# Shaping a nanobody against a DUF559 protein

An arginine with acidic side chains for neighbors marks a site on the DUF559 domain-containing protein from Lacibacter luteus. The binder is a nanobody, numbered sequentially, with variable loops CDR1, CDR2 and CDR3. All structures and outcomes here are model predictions, and none has been checked by experiment.

Target sequence: MFEGANPIVFELAKELRRNMTVAEQKLWSHLKQGIGGFKFRRQHPLKNYIADFYCHKLKFVIEADGGIHNKPEVKEYDAIREQNLNEWGYEVVRFTNEQIFKDEEKVIRRIADIIDELKNKR

Starting nanobody: EVKLVESGGGLVQPGGSLRLSCAASGSLSGFNIVGWYRQTPGKQRDLVADITSGGSTKYGDSVKGRFTISRDNTKNTVYLQMNSLKPEDTAVYYCYGLYYRRFLYWGQGTQVTVSS

Backbone model:
């Protein structure tokens, strides 16, 4: 498969990395060194989607959802996207910006718990 | 349903001009970036130009100064004005877009042929 190798998709991912939201930056500060020996990539293409954070070894996607994702039309697209990712074998977890800013330690513990669950299923 | 539809391709003489249109079926406001890439047989895909929702533009080196990308939010359309066309600009031109930072779309392509 060459979907992740499409030059245009890489260029779009680069633009997103240059313009990360504050919530994405805060999460990345914890993820960039890895958790439990598992490395994450940011703004990673998966077919016709871009994942906020992605661990290849675990097929694990982490999403930082800002207020724009409360719009009804975006919620519908997000639901279809998550269903497709699940069908393709990816685990998806979503955190709101409020959770990331207000309950940061709880968010990181939840991520570590999911990593433990996923590595035991491999 | 979100779609990007290209139009405006065709045959043009060297030195001529052509304007491509990329129409979004929904609102352009959901697109963080819209642009064009092109595919010549036997060559890698070229990034031609793109424009952000804020109006910032980017051009490939081979088209800089000759092509102009613009955005009309009232018509939900992005335009590529191609001036001083050369035979090496011959390609299939594809519109692409990034929607709400997570969703990638591209069209079916439109042929541009620059020939005597």
């Amino acid at each position: 498969m060459f979907e992740g190798a499409n030059p245009i998709v890489f260029e779009l991912a680069k633009e997103l990395r240059r313009n990360m939201t504050v919530a994405e930056q805060k999460l990345w500060s914890h993820l960039k060194q890895g958790i439990g020996g598992f490395k994450f990539r940011r703004q990673h293409p998966l077919k016709n989607y871009i994942a906020d954070f992605y661990c290849h070894k675990l097929k694990f996607v982490i999403e930082a959802d800002g207020g724009i994702h409360n719009k009804p039309e975006v919620k519908e697209y997000d639901a279809i996207r998550e269903q497709n990712l699940n069908e393709w074998g990816y685990e998806v977890v979503r955190f709101t910006n409020e959770q990331i800013f207000k309950d940061e330690e709880k968010v990181i513990r939840r991520i570590a718990d999911i990593i433990d669950e996923l590595k035991n299923k491999r | 349903e979100v779609k990007l539809v290209e139009s405006g391709g065709g045959l043009v003489q060297p030195g001529g001009s052509l304007r491509l249109s990329c129409a979004a079926s929904g609102s352009l406001s959901g697109f963080n970036i819209v642009g064009w890439y092109r595919q010549t047989p036997g060559k890698q895909r070229d990034l031609v130009a793109d424009i952000t929702s804020g109006g910032s533009t980017k051009y490939g080196d081979s088209v800089k100064g000759r092509f102009t990308i613009s955005r009309d939010n009232t018509k939900n359309t992005v335009y590529l004005q191609m001036n001083s066309l050369k035979p090496e600009d011959t390609a299939v031109y594809y519109c692409y877009g990034l929607y709400y930072r997570r969703f990638l779309y591209w069209g079916q392509g439109t042929q541009v042929t620059v020939s005597s």

At the outset, CDR3 runs along a target strand, making backbone hydrogen bonds with its Asn48 and Ile50. Each step mutates the running best and is compared with it.

## Glycine 30 to leucine, tyrosine 100 to glycine, arginine 102 to asparagine

What comes of one CDR1 mutation and two in CDR3? The design ranks higher and becomes the running best.

Leu30 reaches the target's Ile68 and Val74, while Gly100 gives up the tyrosine's contact with Val74. Arg102 formed salt bridges with the target's Asp52, Glu63, Asp65 and Asp78, but lay near its positive Arg81 and Arg94. Neutral Asn102 hydrogen-bonds to the target's Ile50 backbone and Asp52. Added packing or reduced repulsion could explain the gain.

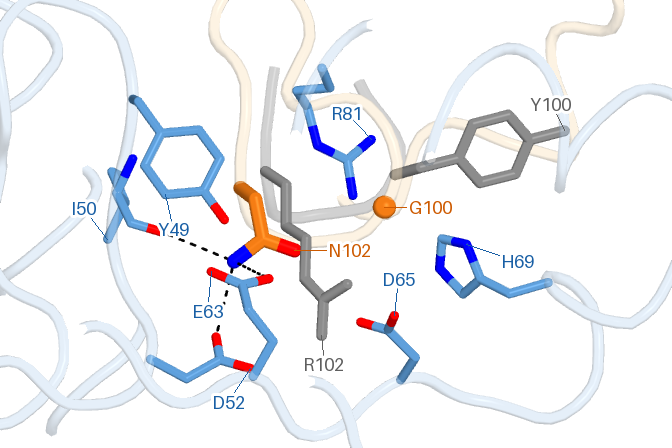
Arginine 102 to asparagine and tyrosine 100 to glycine near the target's Ile50, Asp52 and Arg81, with old side chains gray, new ones orange and target residues blue. The close-ups each come from a single predicted structure, whose polar contacts are dashed; the text follows the consensus of the predictions, so the two can differ.

## Tyrosine 99 to alanine, arginine 101 to methionine, leucine 104 to isoleucine

How do three nonpolar replacements in CDR3 fare? They rank far lower, with no reliable binding arrangement.

Arg101 held the target's Glu24 by a salt bridge and its Asn19 backbone by a hydrogen bond, and methionine can reproduce neither. That may matter, though the other mutations could share the blame.

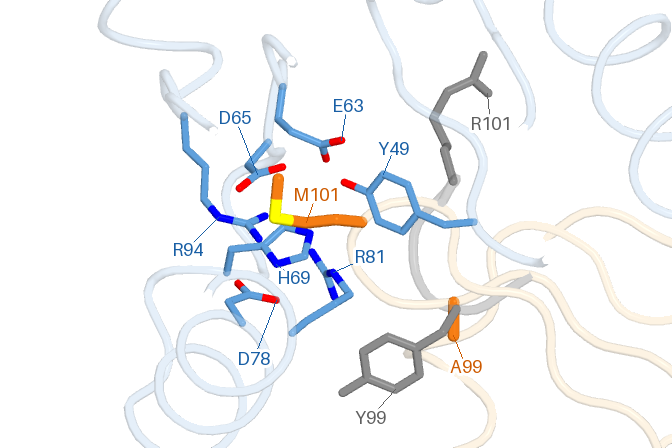
Arginine 101 to methionine and tyrosine 99 to alanine, laid onto the earlier pose, with the target's Tyr49, Glu63 and Arg81.

## Serine 29 to alanine, isoleucine 33 to alanine, leucine 104 to proline

What about two CDR1 alanines and a CDR3 proline? The predicted loss is large, and the complex becomes uncertain.

Ser29 had no lasting contact, but Ile33 touched the target's Glu15, and Leu104 sat against its Asn6, Ile8 and Val9. Proline lacks an amide hydrogen, so it may disrupt backbone pairing with the target's Asn48.

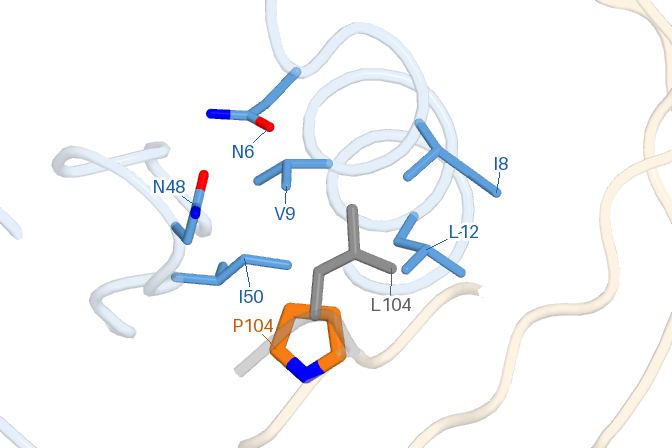
Leucine 104 to proline beside the target's Ile8, Val9 and Asn48.

## Lysine 58 to arginine, asparagine 102 to tyrosine, phenylalanine 103 to glutamate

How does this mix of CDR2 and CDR3 mutations rank? Far worse, and the binder cannot be placed with confidence.

Arg58 keeps a positive charge at a position near the target's Arg18. Tyrosine may be too bulky to replace Asn102 beside the target's Asp52, and glutamate removes the ring that lay on its Tyr49 and Arg81. The effects cannot be separated.

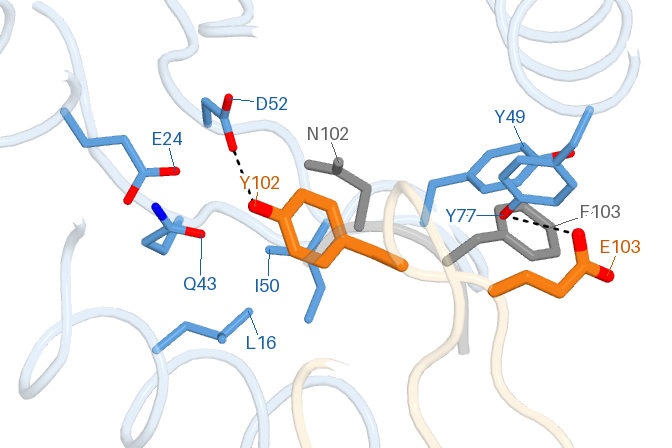
Asparagine 102 to tyrosine and phenylalanine 103 to glutamate with the target's Tyr49, Ile50 and Asp52.

## Aspartate 50 to threonine, tyrosine 99 to phenylalanine, phenylalanine 103 to glutamate

What does Glu103 do in different company? Predicted affinity rises, and all three mutations join the running best.

In CDR2, Thr50 removes a negative charge near the target's Glu15, plausibly easing repulsion. Phe99 rests on the target's Val74 and Tyr77, whereas tyrosine only grazed Val74. Glu103 still touches the target's Tyr49, and its presence here suggests it was not solely responsible for the previous loss.

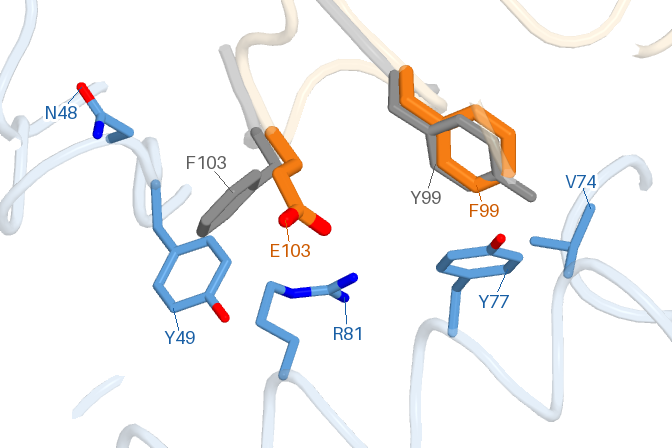
Phenylalanine 103 to glutamate and tyrosine 99 to phenylalanine near the target's Tyr49, Val74, Tyr77 and Arg81.

## Asparagine 32 to glutamine, arginine 101 to lysine, glutamate 103 to asparagine

Are these polar exchanges in CDR1 and CDR3 tolerated? They are predicted to be damaging, so the running best stands.

Lys101 leaves the arginine's partners, the target's Asn19, Thr21 and Glu24, for its Asp52 and Asp65. Asn102 loses its hydrogen bond to that same Asp52. Asn103 bonds to the target's Arg81, and Gln32 makes no lasting contact. Keeping the charge at 101 apparently does not guarantee the same arrangement.

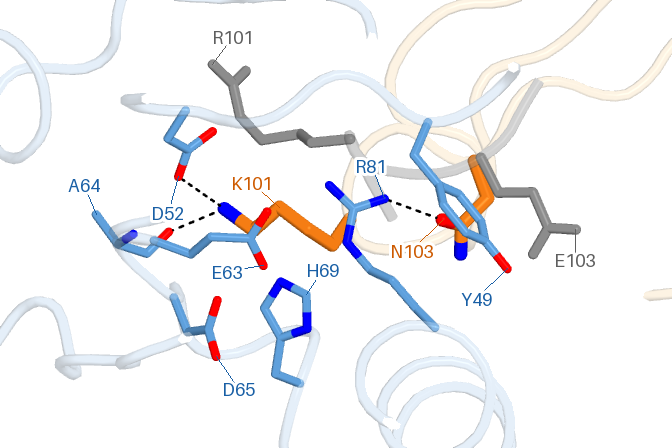
Arginine 101 to lysine and glutamate 103 to asparagine, with the old binder laid onto the new pose, near the target's Asp52, Asp65 and Arg81.

## Asparagine 32 to aspartate, leucine 104 to asparagine

What happens with an acid in CDR1 and an amide in CDR3? The pair ranks much lower, without a dependable pose.

Asn32 only brushed the target's Leu16. Leu104 covered the target's Ile8 and Val9, a greasy surface likely to suit asparagine poorly.

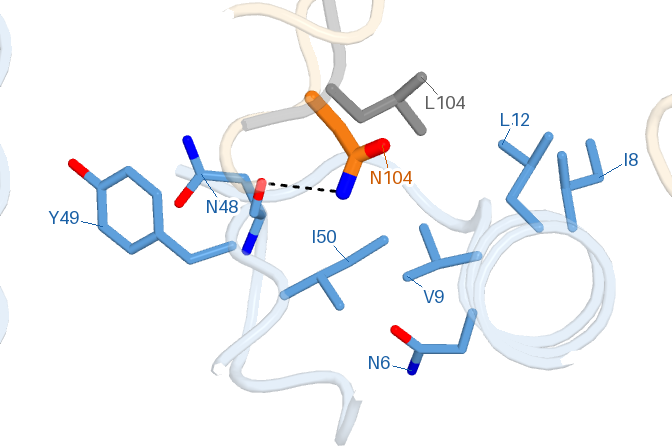
Leucine 104 to asparagine near the target's Ile8, Val9 and Asn48.

## Leucine 30 to phenylalanine, arginine 101 to glutamine, leucine 104 to asparagine

Do new partners change the picture for Asn104? This step is also a large predicted loss, with no settled complex.

Besides making position 104 polar, it removes the charge that paired with the target's Glu24 and puts a larger ring where leucine met its Ile68 and Val74. Any of these could contribute.

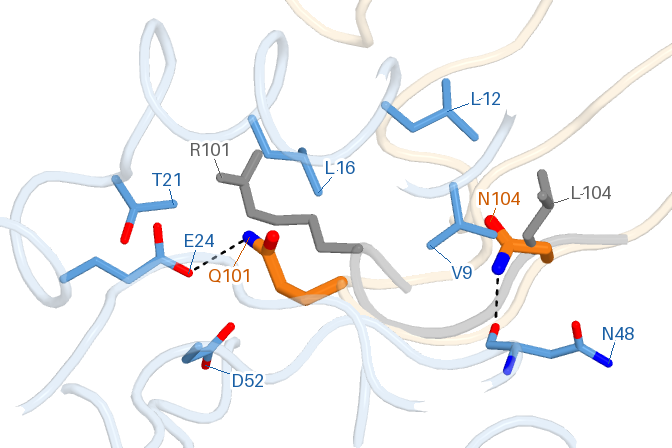
Leucine 104 to asparagine and arginine 101 to glutamine with the target's Val9, Glu24 and Asn48.

## Leucine 30 to glycine, lysine 58 to threonine, leucine 104 to lysine

What follows from one mutation in each loop? Predicted affinity falls sharply, and the binder's placement is unclear.

Glycine has no side chain to offer the target's Ile68 and Val74, and threonine cannot keep the salt bridge Lys58 now makes with its Glu15. Lys104 would bring charge to a hydrophobic patch.

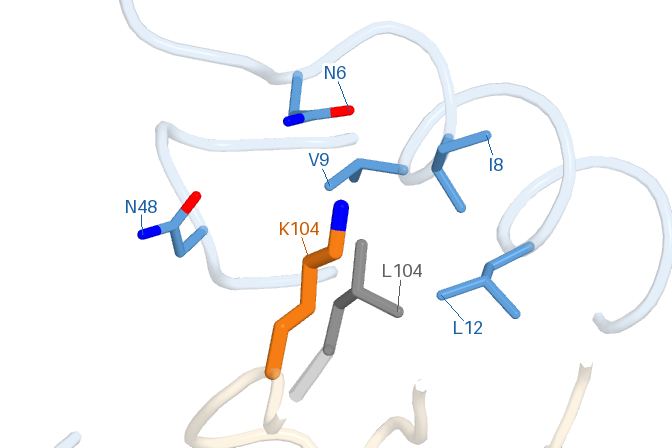
Leucine 104 to lysine beside the target's Ile8, Val9 and Leu12.

## Asparagine 102 to arginine, glutamate 103 to tryptophan

How do two larger CDR3 side chains fare? They rank far worse.

Arg102 regains salt bridges to the target's Asp52, Glu63 and Asp65, and Trp103 spreads across its Tyr49, His69, Val74 and Tyr77. However, Arg102 again approaches the target's Arg81 and Arg94, and framework residues Tyr37 and Arg45 lose hydrogen bonds to its Asn6. These costs may outweigh the broader contact.

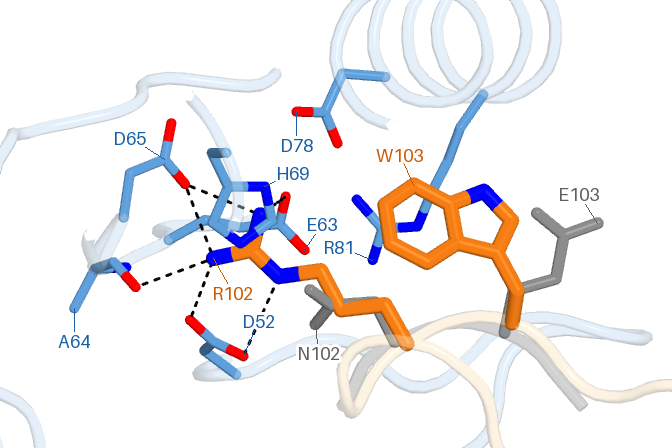
Asparagine 102 to arginine and glutamate 103 to tryptophan among the target's Asp52, Glu63, Asp65 and Arg81.

## Isoleucine 33 to tyrosine, leucine 104 to valine

What if a CDR1 side chain grows while a CDR3 one shrinks? The pair is predicted to be advantageous and is carried forward.

Ile33 made only glancing contacts by this stage, whereas Tyr33 lies against the target's Leu12 and Glu15. Val104 keeps the backbone bond to the target's Asn48 and its contact with Val9, trading Asn6 and Ile8 for Leu12 and Ile50. Better coverage of Leu12 may help, though neither mutation is tried alone.

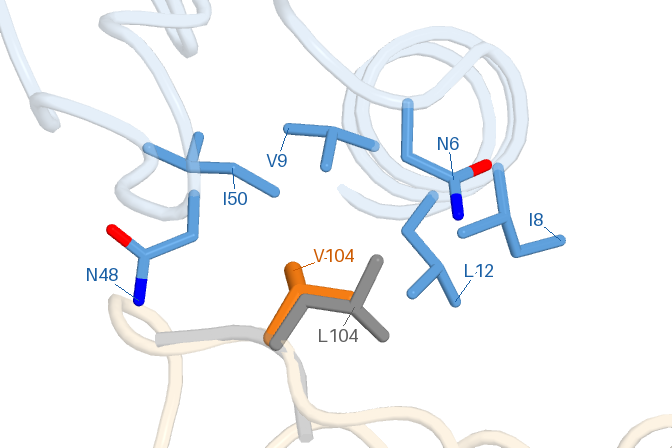
Leucine 104 to valine among the target's Val9, Leu12, Asn48 and Ile50.

## Lysine 58 to arginine, tyrosine 96 to methionine, arginine 101 to tryptophan

Can CDR2 and CDR3 accommodate these replacements? The design ranks far lower, and no convincing pose emerges.

Methionine removes the ring covering the target's Ile8 and Leu12, and tryptophan cannot form the salt bridge to its Glu24. Arg58 could in principle still pair with the target's Glu15, making it a less obvious suspect.

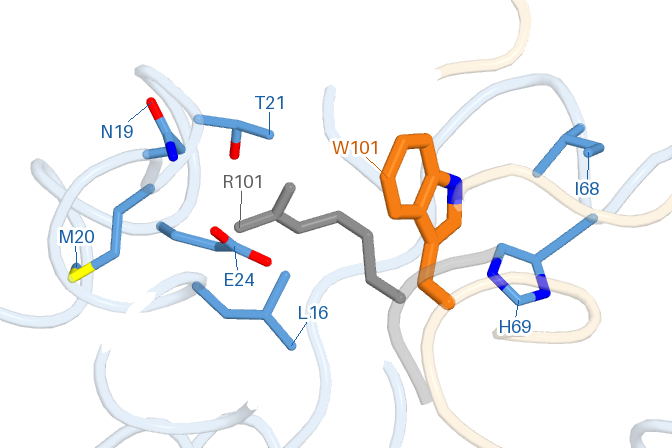
Arginine 101 to tryptophan near the target's Asn19, Thr21 and Glu24.

## Tyrosine 33 to aspartate, lysine 58 to leucine

What does shifting charge in CDR1 and CDR2 bring? A large predicted loss.

Asp33 scarcely reaches the target's Leu12, and the binder's Leu98 loses that contact too. Leu58 gives up the salt bridge with the target's Glu15. Adding an acid while removing a base probably suits this acidic spot poorly.

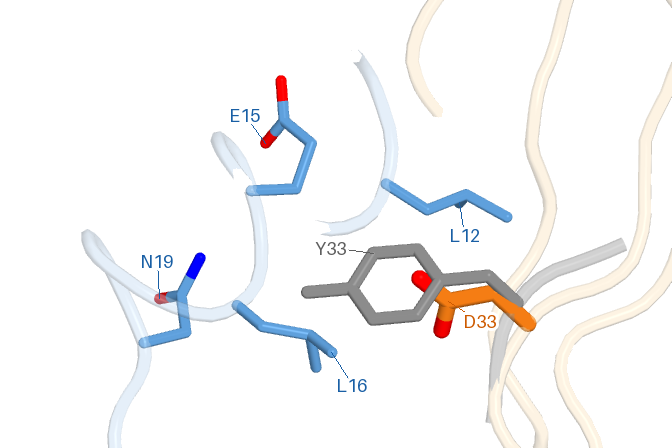
Tyrosine 33 to aspartate beside the target's Leu12 and Glu15.

## Tyrosine 33 to alanine, phenylalanine 99 to isoleucine, valine 104 to leucine

How do aliphatic replacements in CDR1 and CDR3 compare? They rank much worse.

Ala33 loses the target's Leu12 and Glu15, and Ile99 keeps its Tyr77 but loses Val74. Leu104 retains valine's contacts and served in earlier running bests, so the missing rings are the likelier cause.

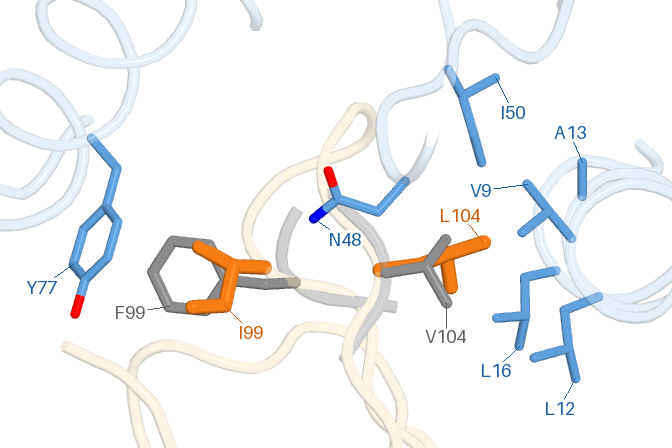
Valine 104 to leucine and phenylalanine 99 to isoleucine with the target's Val9, Leu12, Ile50 and Tyr77.

## Leucine 98 to tryptophan, phenylalanine 99 to tyrosine

What comes of enlarging these CDR3 neighbors? Predicted affinity drops steeply, leaving the pose in doubt.

Leu98 fitted against the target's Leu12 and Leu16, where tryptophan may be too large. Tyr99 appeared in earlier running bests, which points suspicion toward Trp98.

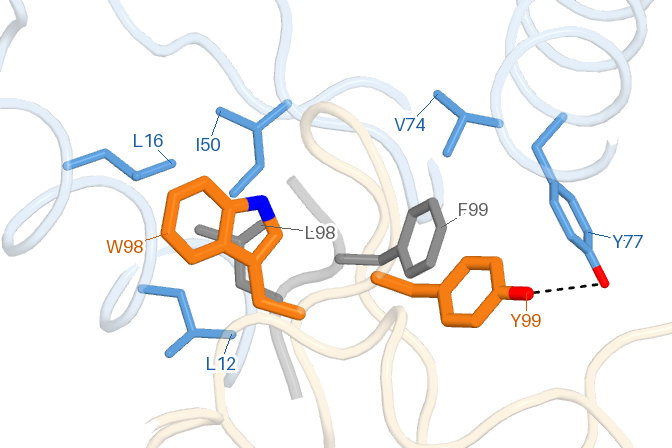
Leucine 98 to tryptophan and phenylalanine 99 to tyrosine near the target's Leu12, Leu16, Val74 and Tyr77.

## Asparagine 102 to glutamine, glutamate 103 to glutamine, valine 104 to methionine

Are three consecutive CDR3 mutations tolerated? They are predicted to be severely damaging.

Gln102 keeps a hydrogen bond to the target's Asp52 and adds bonds to its Asp65 and Arg94. Gln103 loses the salt bridge that Glu103 makes with the target's Arg81 in the running best, and Met104 loses contact with its Ile50. These losses may contribute, but the contacts do not fully explain so large a fall.

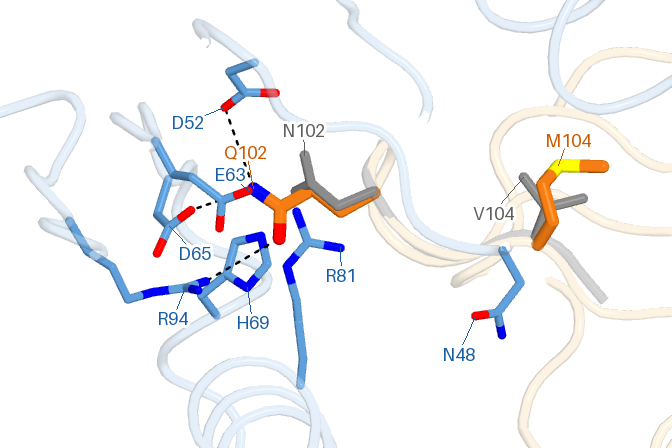
Asparagine 102 to glutamine and valine 104 to methionine with the target's Asn48, Asp52, Asp65 and Arg81.

## The resulting design

The overall best comes from the step introducing Tyr33 and Val104, and also carries Leu30, Thr50, Phe99, Gly100, Asn102 and Glu103. It ranks far above the start, with a confidently predicted interface.

Final nanobody: EVKLVESGGGLVQPGGSLRLSCAASGSLSLFNYVGWYRQTPGKQRDLVATITSGGSTKYGDSVKGRFTISRDNTKNTVYLQMNSLKPEDTAVYYCYGLFGRNEVYWGQGTQVTVSS

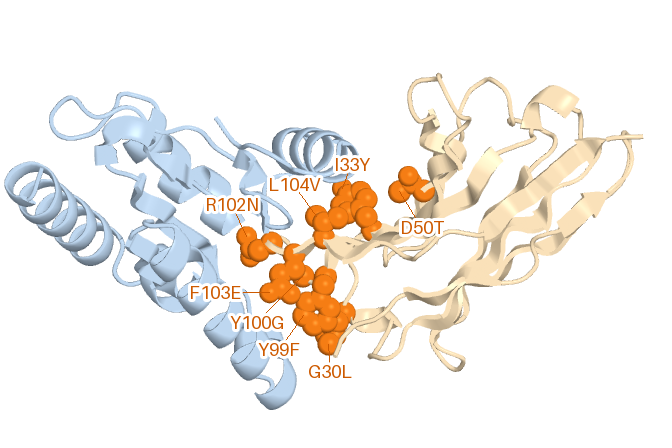
The whole final complex, with the target pale blue, the binder pale orange and side chains that differ from the start as orange spheres.

## What this target wants

Because the mutations come in groups, individual preferences remain inferences. The predictions favor a CDR3 whose backbone pairs with the target's Ile50 and Asn48, through a small, neutral Asn102 and a compact, hydrophobic Val104. They favor nonpolar cover for the target's Ile8, Val9, Leu12 and Leu16, supplied by Tyr33, Tyr96, Leu98 and Val104. Across the site, Leu30 meets the target's Ile68, and Phe99 its Val74 and Tyr77.

The favored charge pairs are the binder's Arg101 with Glu24, its Lys58 with Glu15, and its Glu103 with Arg81. Every design replacing Arg101 or Lys58 ranks lower.

The predictions argue against polar residues or proline at binder position 104, added bulk at 98 or 102, alanine at 33, and acids near the target's Glu15. They also caution against chasing the acids around its Arg81, since extra contacts there need not mean higher predicted affinity.